Designing a minibinder against a phosphate ABC transporter substrate-binding protein

Target, from Gammaproteobacteria: MIRELKTLLLLSVMLSSFSPLAMAEGYSVIVHPSNSAEFDKGTVERIFLSKEKTFTNGQPAVPIEIQQPSTHRDYFQETIIRKTDSQVRSYWAMLMFSGKGTPPKEVASEAEVLELISKNPNTLGYIPSDMVTANVKVVLSF

Starting binder: SEEEALSALERAVKDGSSDSLKELVDKIKKAAAENGGEEEVDKIINDVIKNFGFDDEESAANLADFDDDDKEIIADFAIKLAQRVMKALDAQ

Computed backbone of the complex, before any changes:
């Protein structure tokens, strides 16, 4: 009975120790290392939807999107943009018809997002957190 | 008047009187047809439907699912579409 209690306690401790390493947030919003602006989910959403055209520091904001099909883009759209892919397409259709904006520049891969952002101070994008390098700055996890 | 009609359309979009973007576009098309505009209005509407992907159920977003900021964008789209339709009707 005492041995079984110690075993259950050790298992409980081990399970608790693993939870922090699960890294619940699988994606990172990244900017150039020189970008001093402040970010939250709402700011990222508004920039990607062309509802805001500058960072909080007043510099121009250039969002970089990933081409469809992409499960990473789908997750970003659900979590940050809070729109289905159909709603995103309709949103941009309406803005382009009205002459009020165009969708973000699209790139084919997360590696391309990294390269553009590491070289261009005004850009932001998102990648899986395990792809982050020292050449970019993480401003939000989701 | 045109200004009064456009203001009423803007209010209808913002108060949620249309259930989807497809339904909103269809209402504008029906209103234009009732005023005798057919061929040129149909061309404008079909170009919008084809070019912007409003031609199936998956592309027809529910207006109730958009937030208040998005409803202003939807209203502006509806106004500009209606103005383009009315301009085409005047050219006949």
């Amino acid at each position: 009975m005492i041995r079984e209690l110690k075993t259950l306690l050790l298992l409980s401790v081990m399970l608790s120790s693993f939870s922090p390493l699960a890294m619940a947030e699988g994606y990172s919003v990244i900017v150039h290392p020189s970008n001093s602006a402040e970010f939250d989910k709402g700011t990222v959403e508004r920039i990607f939807l062309s509802k805001e055209k500058t960072f909080t520091n007043g510099q121009p904001a250039v969002p970089i999107e990933i081409q469809q099909p992409s499960t990473h883009r789908d997750y970003f759209q659900e979590t940050i943009i809070r729109k289905t892919d159909s709603q995103v397409r309709s949103y941009w259709a309406m803005l382009m018809f009205s002459g009020k904006g165009t969708p973000p520049k699209e790139v084919a891969s997360e590696a391309e997002v990294l390269e553009l952002i590491s070289k261009n101070p005004n850009t932001l994008g998102y990648i899986p957190s395990d792809m982050v390098t020292a050449n970019v700055k993480v401003v939000l996890s989701f | 008047s045109e200004e009064e009609a456009l203001s009423a359309l803007e209010r209808a979009v913002k108060d949620g009187s249309s259930d989807s973007l497809k339904e909103l576009v269809d209402k504008i098309k029906k209103a234009a047809a009732e005023n005798g505009g057919e061929e040129e209005v149909d061309k404008i509407i079909n170009d919008v439907i084809k070019n912007f992907g409003f031609d199936d159920e998956e592309s027809a977003a529910n207006l109730a699912d958009f937030d208040d900021d998005d409803k202003e964008i939807i209203a502006d789209f509806a106004i500009k579409l209606a103005q383009r339709v009315m301009k085409a009707l005047d050219a006949q």

All structures here are predictions, and every binding outcome is computed from them rather than measured.

1. Problem: The starting binder is our first template. If it carries F52H+F77Y, does binding get stronger? Solution: No, it is predicted to weaken. Binder Phe52 and Phe77 both rest on target Phe97, and between them also cover target Ala93, Met94 and Met96. More polar rings may suit this greasy patch poorly, but the mutant has no reliable pose to show it.

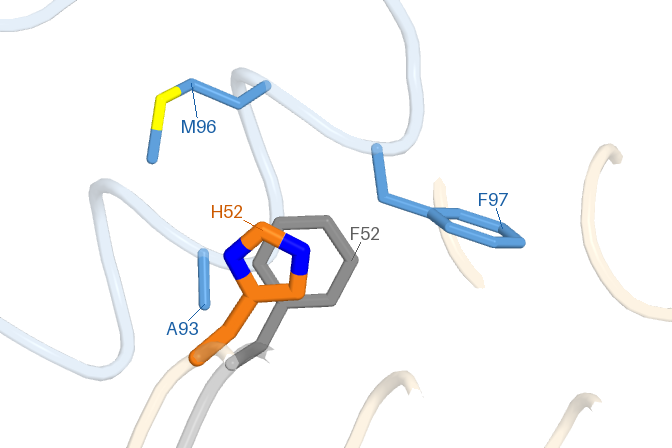
F52H beside target Ala93, Met96 and Phe97, with the old side chain gray, the new orange and the target blue. Dashes in these pictures mark polar contacts in a single prediction; the discussion ignores those that don't recur across predictions.

2. Problem: Is D76N+R84E a favourable change? Solution: It is predicted to be neutral, so the template stays. Binder Asp76 gives up a hydrogen bond to target Ser98 and a salt bridge to target Lys100, while position 84 all but leaves target Phe97. Binder Lys80 now reaches that ring, which may compensate.

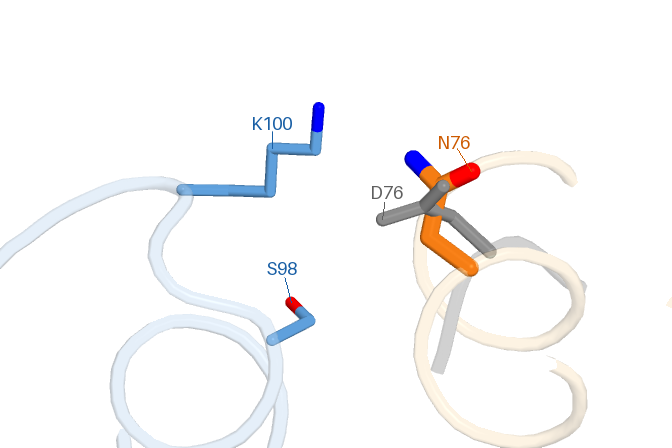
D76N beside target Ser98 and Lys100.

3. Problem: Which binds more strongly, I49F or the template? Solution: The mutant appears stronger in the prediction and becomes the template. Neither side chain at binder position 49, in helix 3, keeps contact with the target, so the contacts do not explain the gain.

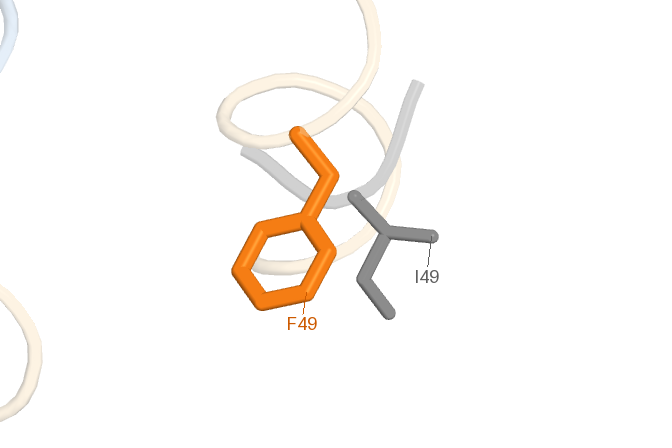
I49F, with no target residue near enough to draw.

4. Problem: Would I74L strengthen binding? Solution: No, predicted binding is far weaker. Both isoleucine and leucine at this position in binder helix 5 lie against target Met94. With the partner unchanged and the two equally greasy, we can only infer that side-chain shape matters.

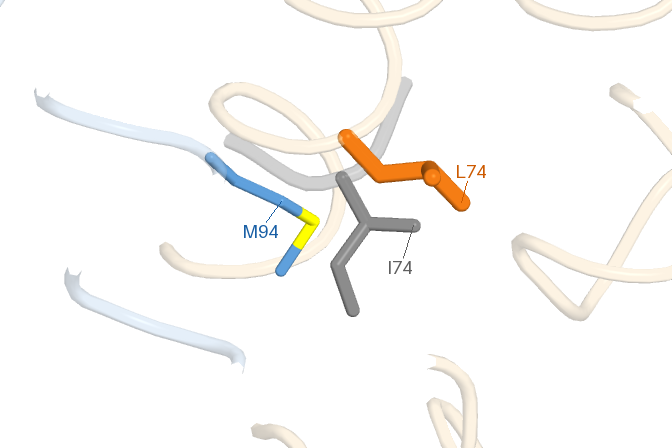
I74L beside target Met94.

5. Problem: Does D65E+L81P+R84Q favour binding? Solution: No, it is predicted to be highly unfavourable, and the pose becomes uncertain. In the template, binder Asp65 grazes target Gln87, while binder Leu81 and Arg84 lean on target Phe97. Proline could disrupt helix 5, though no edit is tested alone.

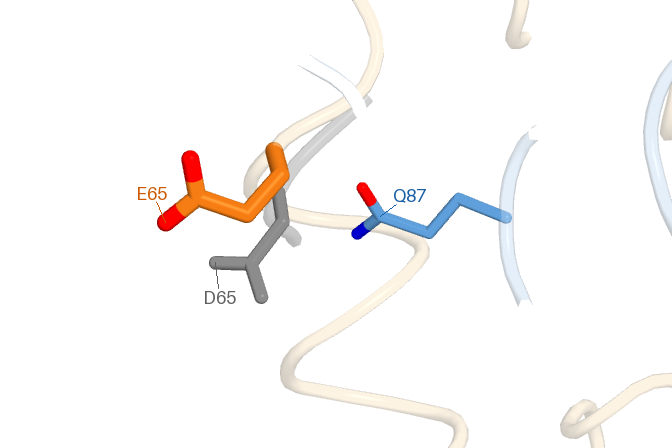
D65E beside target Gln87.

6. Problem: How does E23D+F52Y+S59L rank against the template? Solution: It is predicted to bind more strongly, and all three edits are kept. Binder Tyr52 retains phenylalanine's contacts with target Met96 and Phe97. Position 23 stays clear of the target, and position 59 loses a faint touch on target Ser90. Binder Glu57 and Glu58 gain salt bridges to target Arg89, a plausible benefit that we cannot assign to one edit.

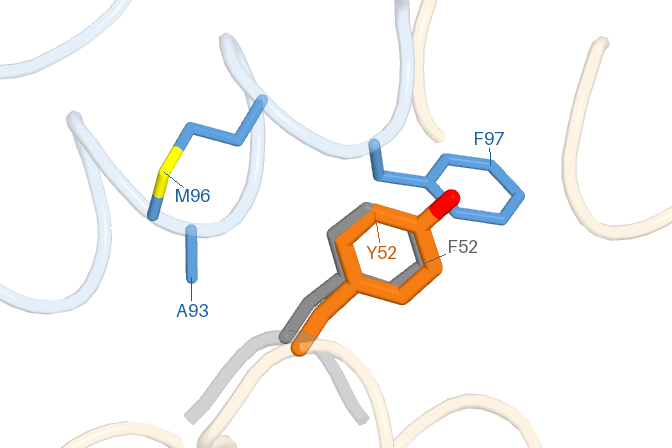
F52Y beside target Ala93, Met96 and Phe97.

7. Problem: If the binder carries N62E+D76V, is binding tighter? Solution: No, it is expected to be much weaker. Binder position 62 loses its light contact with target Gln87, and Val76 cannot make aspartate's polar bonds to target Ser98 and Lys100. Mutant 2 tolerates losing those bonds, so the cause may lie elsewhere: here the pose shifts, drawing binder Phe54 off target Ala93 and Met94.

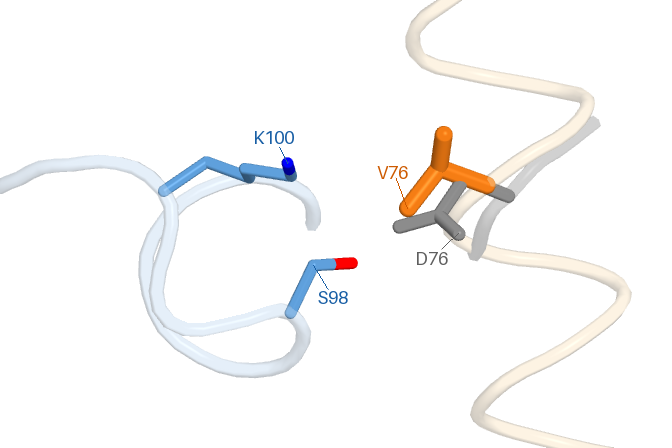
D76V beside target Ser98 and Lys100.

8. Problem: Is L21Q good for binding? Solution: No, the prediction is unfavourable. Leu21, in binder helix 2, sits against target Met94, whereas polar glutamine makes no lasting contact. The bridge from binder Glu57 to target Arg89 also goes. New hydrogen bonds to target Ser86 apparently fail to repay these losses.

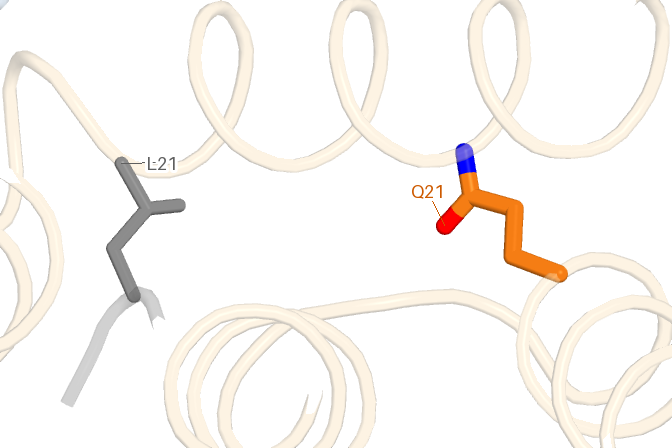
L21Q, with the old binder laid onto the new pose and no target residue near enough to draw.

9. Problem: Which is the stronger binder, Y52F+L81F or the template? Solution: The template, by prediction. Without its hydroxyl, binder residue 52 trades target Phe97 for target Trp92 and Ala93. Binder Phe81 meets target Phe97 as leucine does, but binder Phe54 leaves target Met94. Either edit could drive this rearrangement.

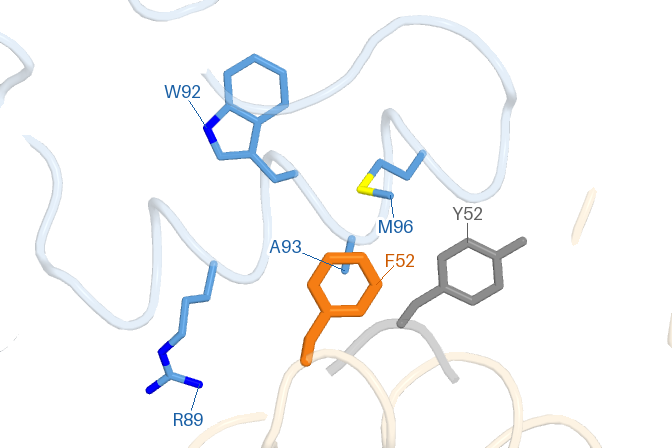
Y52F beside target Arg89, Trp92, Ala93 and Met96, with the old binder laid onto the new pose.

10. Problem: Would A61D+K80T+L81V tighten binding? Solution: No, it is modelled to weaken. Binder position 61 loses its slight contacts around target Gln87. Binder Thr80 touches target Phe97 instead of Ser98 and escapes lysine's like-charge encounter with target Lys100, while Val81 still reaches target Phe97. Threonine and valine both favour helices less than the residues they replace, which may outweigh that relief.

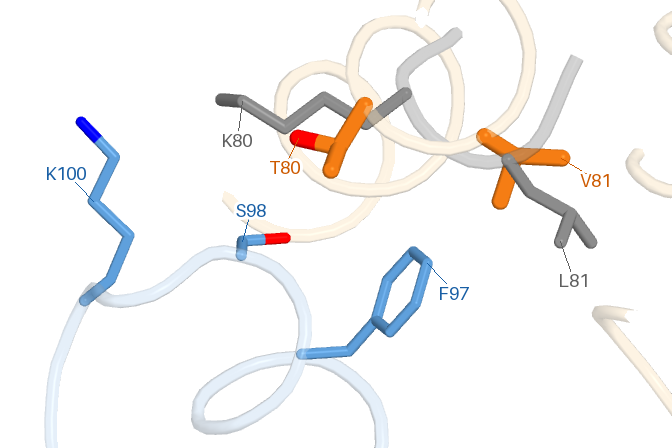
K80T+L81V beside target Phe97, Ser98 and Lys100.

11. Problem: Is L21M+F66L+I74F a helpful combination? Solution: No, predicted binding falls sharply. Binder Met21 lacks leucine's contact with target Met94, and Leu66 lacks the ring's contacts with target Lys83 and Gln87. Binder Phe74 still touches target Met94. All three remain hydrophobic, suggesting that fit matters as well as greasiness.

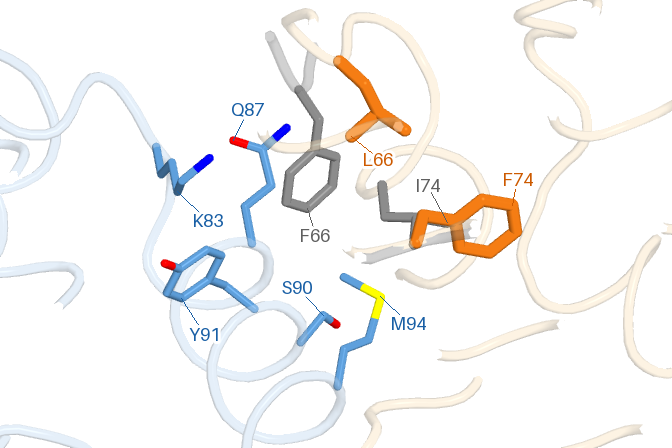
F66L+I74F beside target Lys83, Gln87, Ser90, Tyr91 and Met94.

12. Problem: Set N62S+F77M against the template: which comes out ahead? Solution: The template is predicted to be far stronger. Binder Ser62 loses only a glancing contact with target Gln87, and Met77 keeps both target Met94 and Phe97. The contacts explain little, though a flexible chain may fill this spot less well than a flat ring.

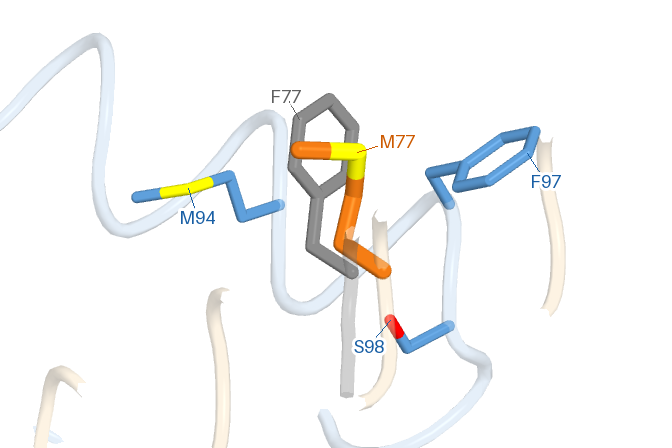
F77M beside target Met94, Phe97 and Ser98.

13. Problem: With F66W+D70K, does the binder hold on more firmly? Solution: No, computed binding is far weaker, with no trustworthy pose. Binder Asp70 bridges target Lys51 and Lys83, so lysine here would probably be repelled. Tryptophan may also crowd the space that binder Phe66 occupies beside target Lys83 and Gln87.

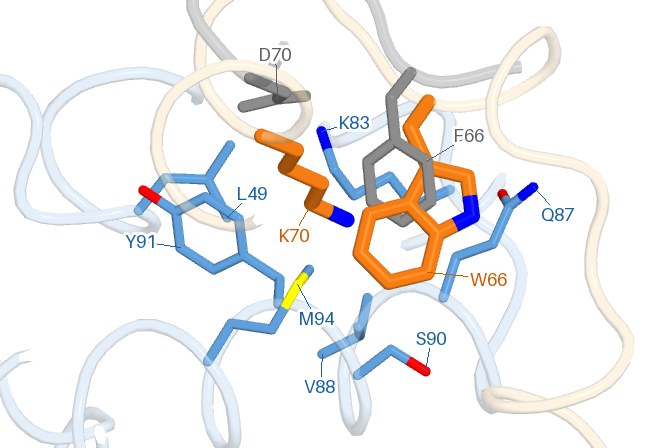
F66W+D70K laid onto the earlier pose, beside target Leu49, Lys83, Gln87, Val88, Ser90, Tyr91 and Met94.

14. Problem: Is V48F+I73V favourable? Solution: Yes, it is predicted to be, and it becomes the template. Binder Phe48 keeps valine's contact with target Phe97 and adds target Ala93. The smaller binder Val73 retains target Tyr91 and Leu95 and adds Met94. Together they may seat the binder better on the hydrophobic face, even though binder Glu57 loses its bridge to target Arg89.

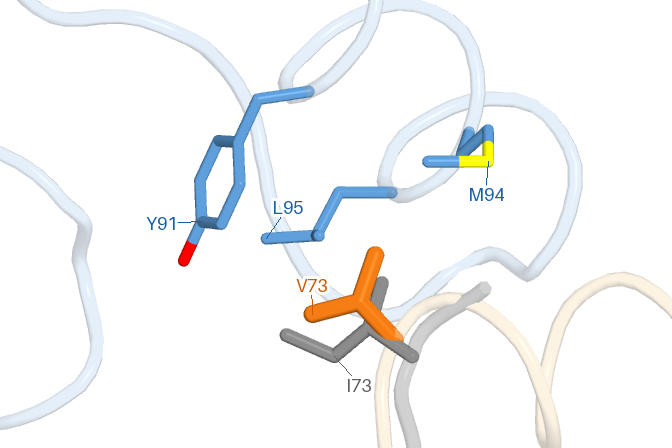
I73V beside target Tyr91, Met94 and Leu95.

15. Problem: Does F54S+N62W+I74L or the template bind better? Solution: The prediction prefers the template. Binder Ser54 abandons the ring's contacts with target Ser90 and Ala93. Binder Asn62 by now hydrogen-bonds to target Ser86, Gln87 and Ser90, and tryptophan exchanges that network for packing on target Ser90 and Met94. Binder Leu74 still meets target Met94, but is costly alone in mutant 4, so all three are suspects.

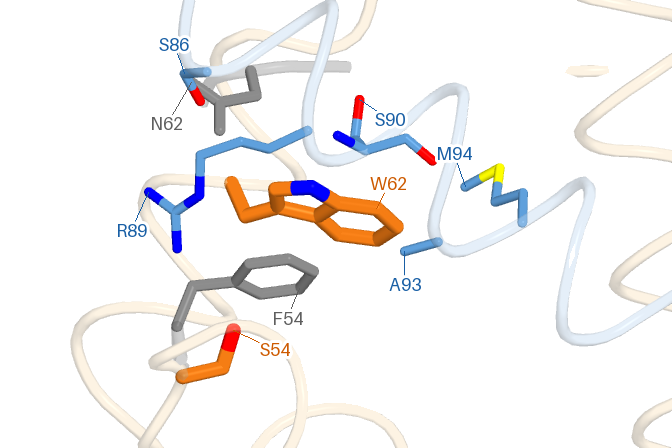
N62W+F54S beside target Ser86, Arg89, Ser90, Ala93 and Met94, with the old binder laid onto the new pose.

16. Problem: Would Y52S+F54L+K80D make binding stronger? Solution: No, it is predicted to weaken. Binder Ser52 loses tyrosine's packing on target Ala93 and Met96 and a backbone hydrogen bond to target Arg89. Binder Leu54 trades target Ala93 for Arg89, while Asp80 keeps lysine's partners, target Phe97 and Ser98. Removing two rings probably leaves the hydrophobic patch poorly covered.

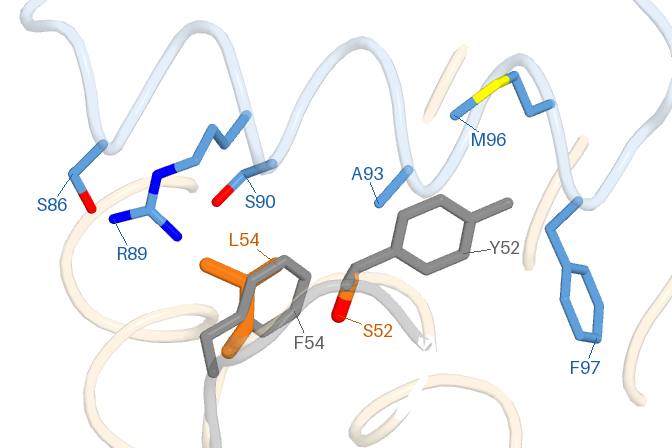
F54L+Y52S beside target Ser86, Arg89, Ser90, Ala93, Met96 and Phe97.

The best design is mutant 14, carrying E23D+V48F+I49F+F52Y+S59L+I73V. It is predicted to bind far better than the start, with a confidently modelled interface.

Final binder: SEEEALSALERAVKDGSSDSLKDLVDKIKKAAAENGGEEEVDKIINDFFKNYGFDDEELAANLADFDDDDKEVIADFAIKLAQRVMKALDAQ

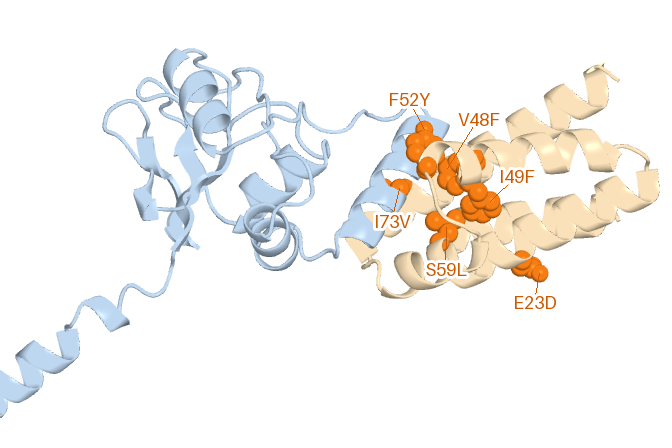
The final complex, target pale blue and binder pale orange, with side chains that differ from the start as orange spheres.

What does this target want? The predictions favour hydrophobic cover for its helical face from Tyr91 to Phe97, especially Met94 and Phe97. The binder supplies rings at 48, 52, 54, 66 and 77, and aliphatic chains at Leu63, Val73, Ile74 and Leu81. Phe49 and Leu21 are also preferred, although neither is a final contact.

Around the edge, the predictions favour binder acids facing target bases: Asp70 with Lys51 and Lys83, Asp67 with Arg82, and Glu58 with Arg89. Binder Asn62 adds hydrogen bonds around target Ser86, while the bridge from binder Asp76 to target Lys100 looks dispensable.

The clearest edits to avoid are I74L and L21Q, each predicted to hurt on its own. Combined edits also caution against shrinking the interface rings, putting proline in helix 5, and reversing the charge at binder position 70.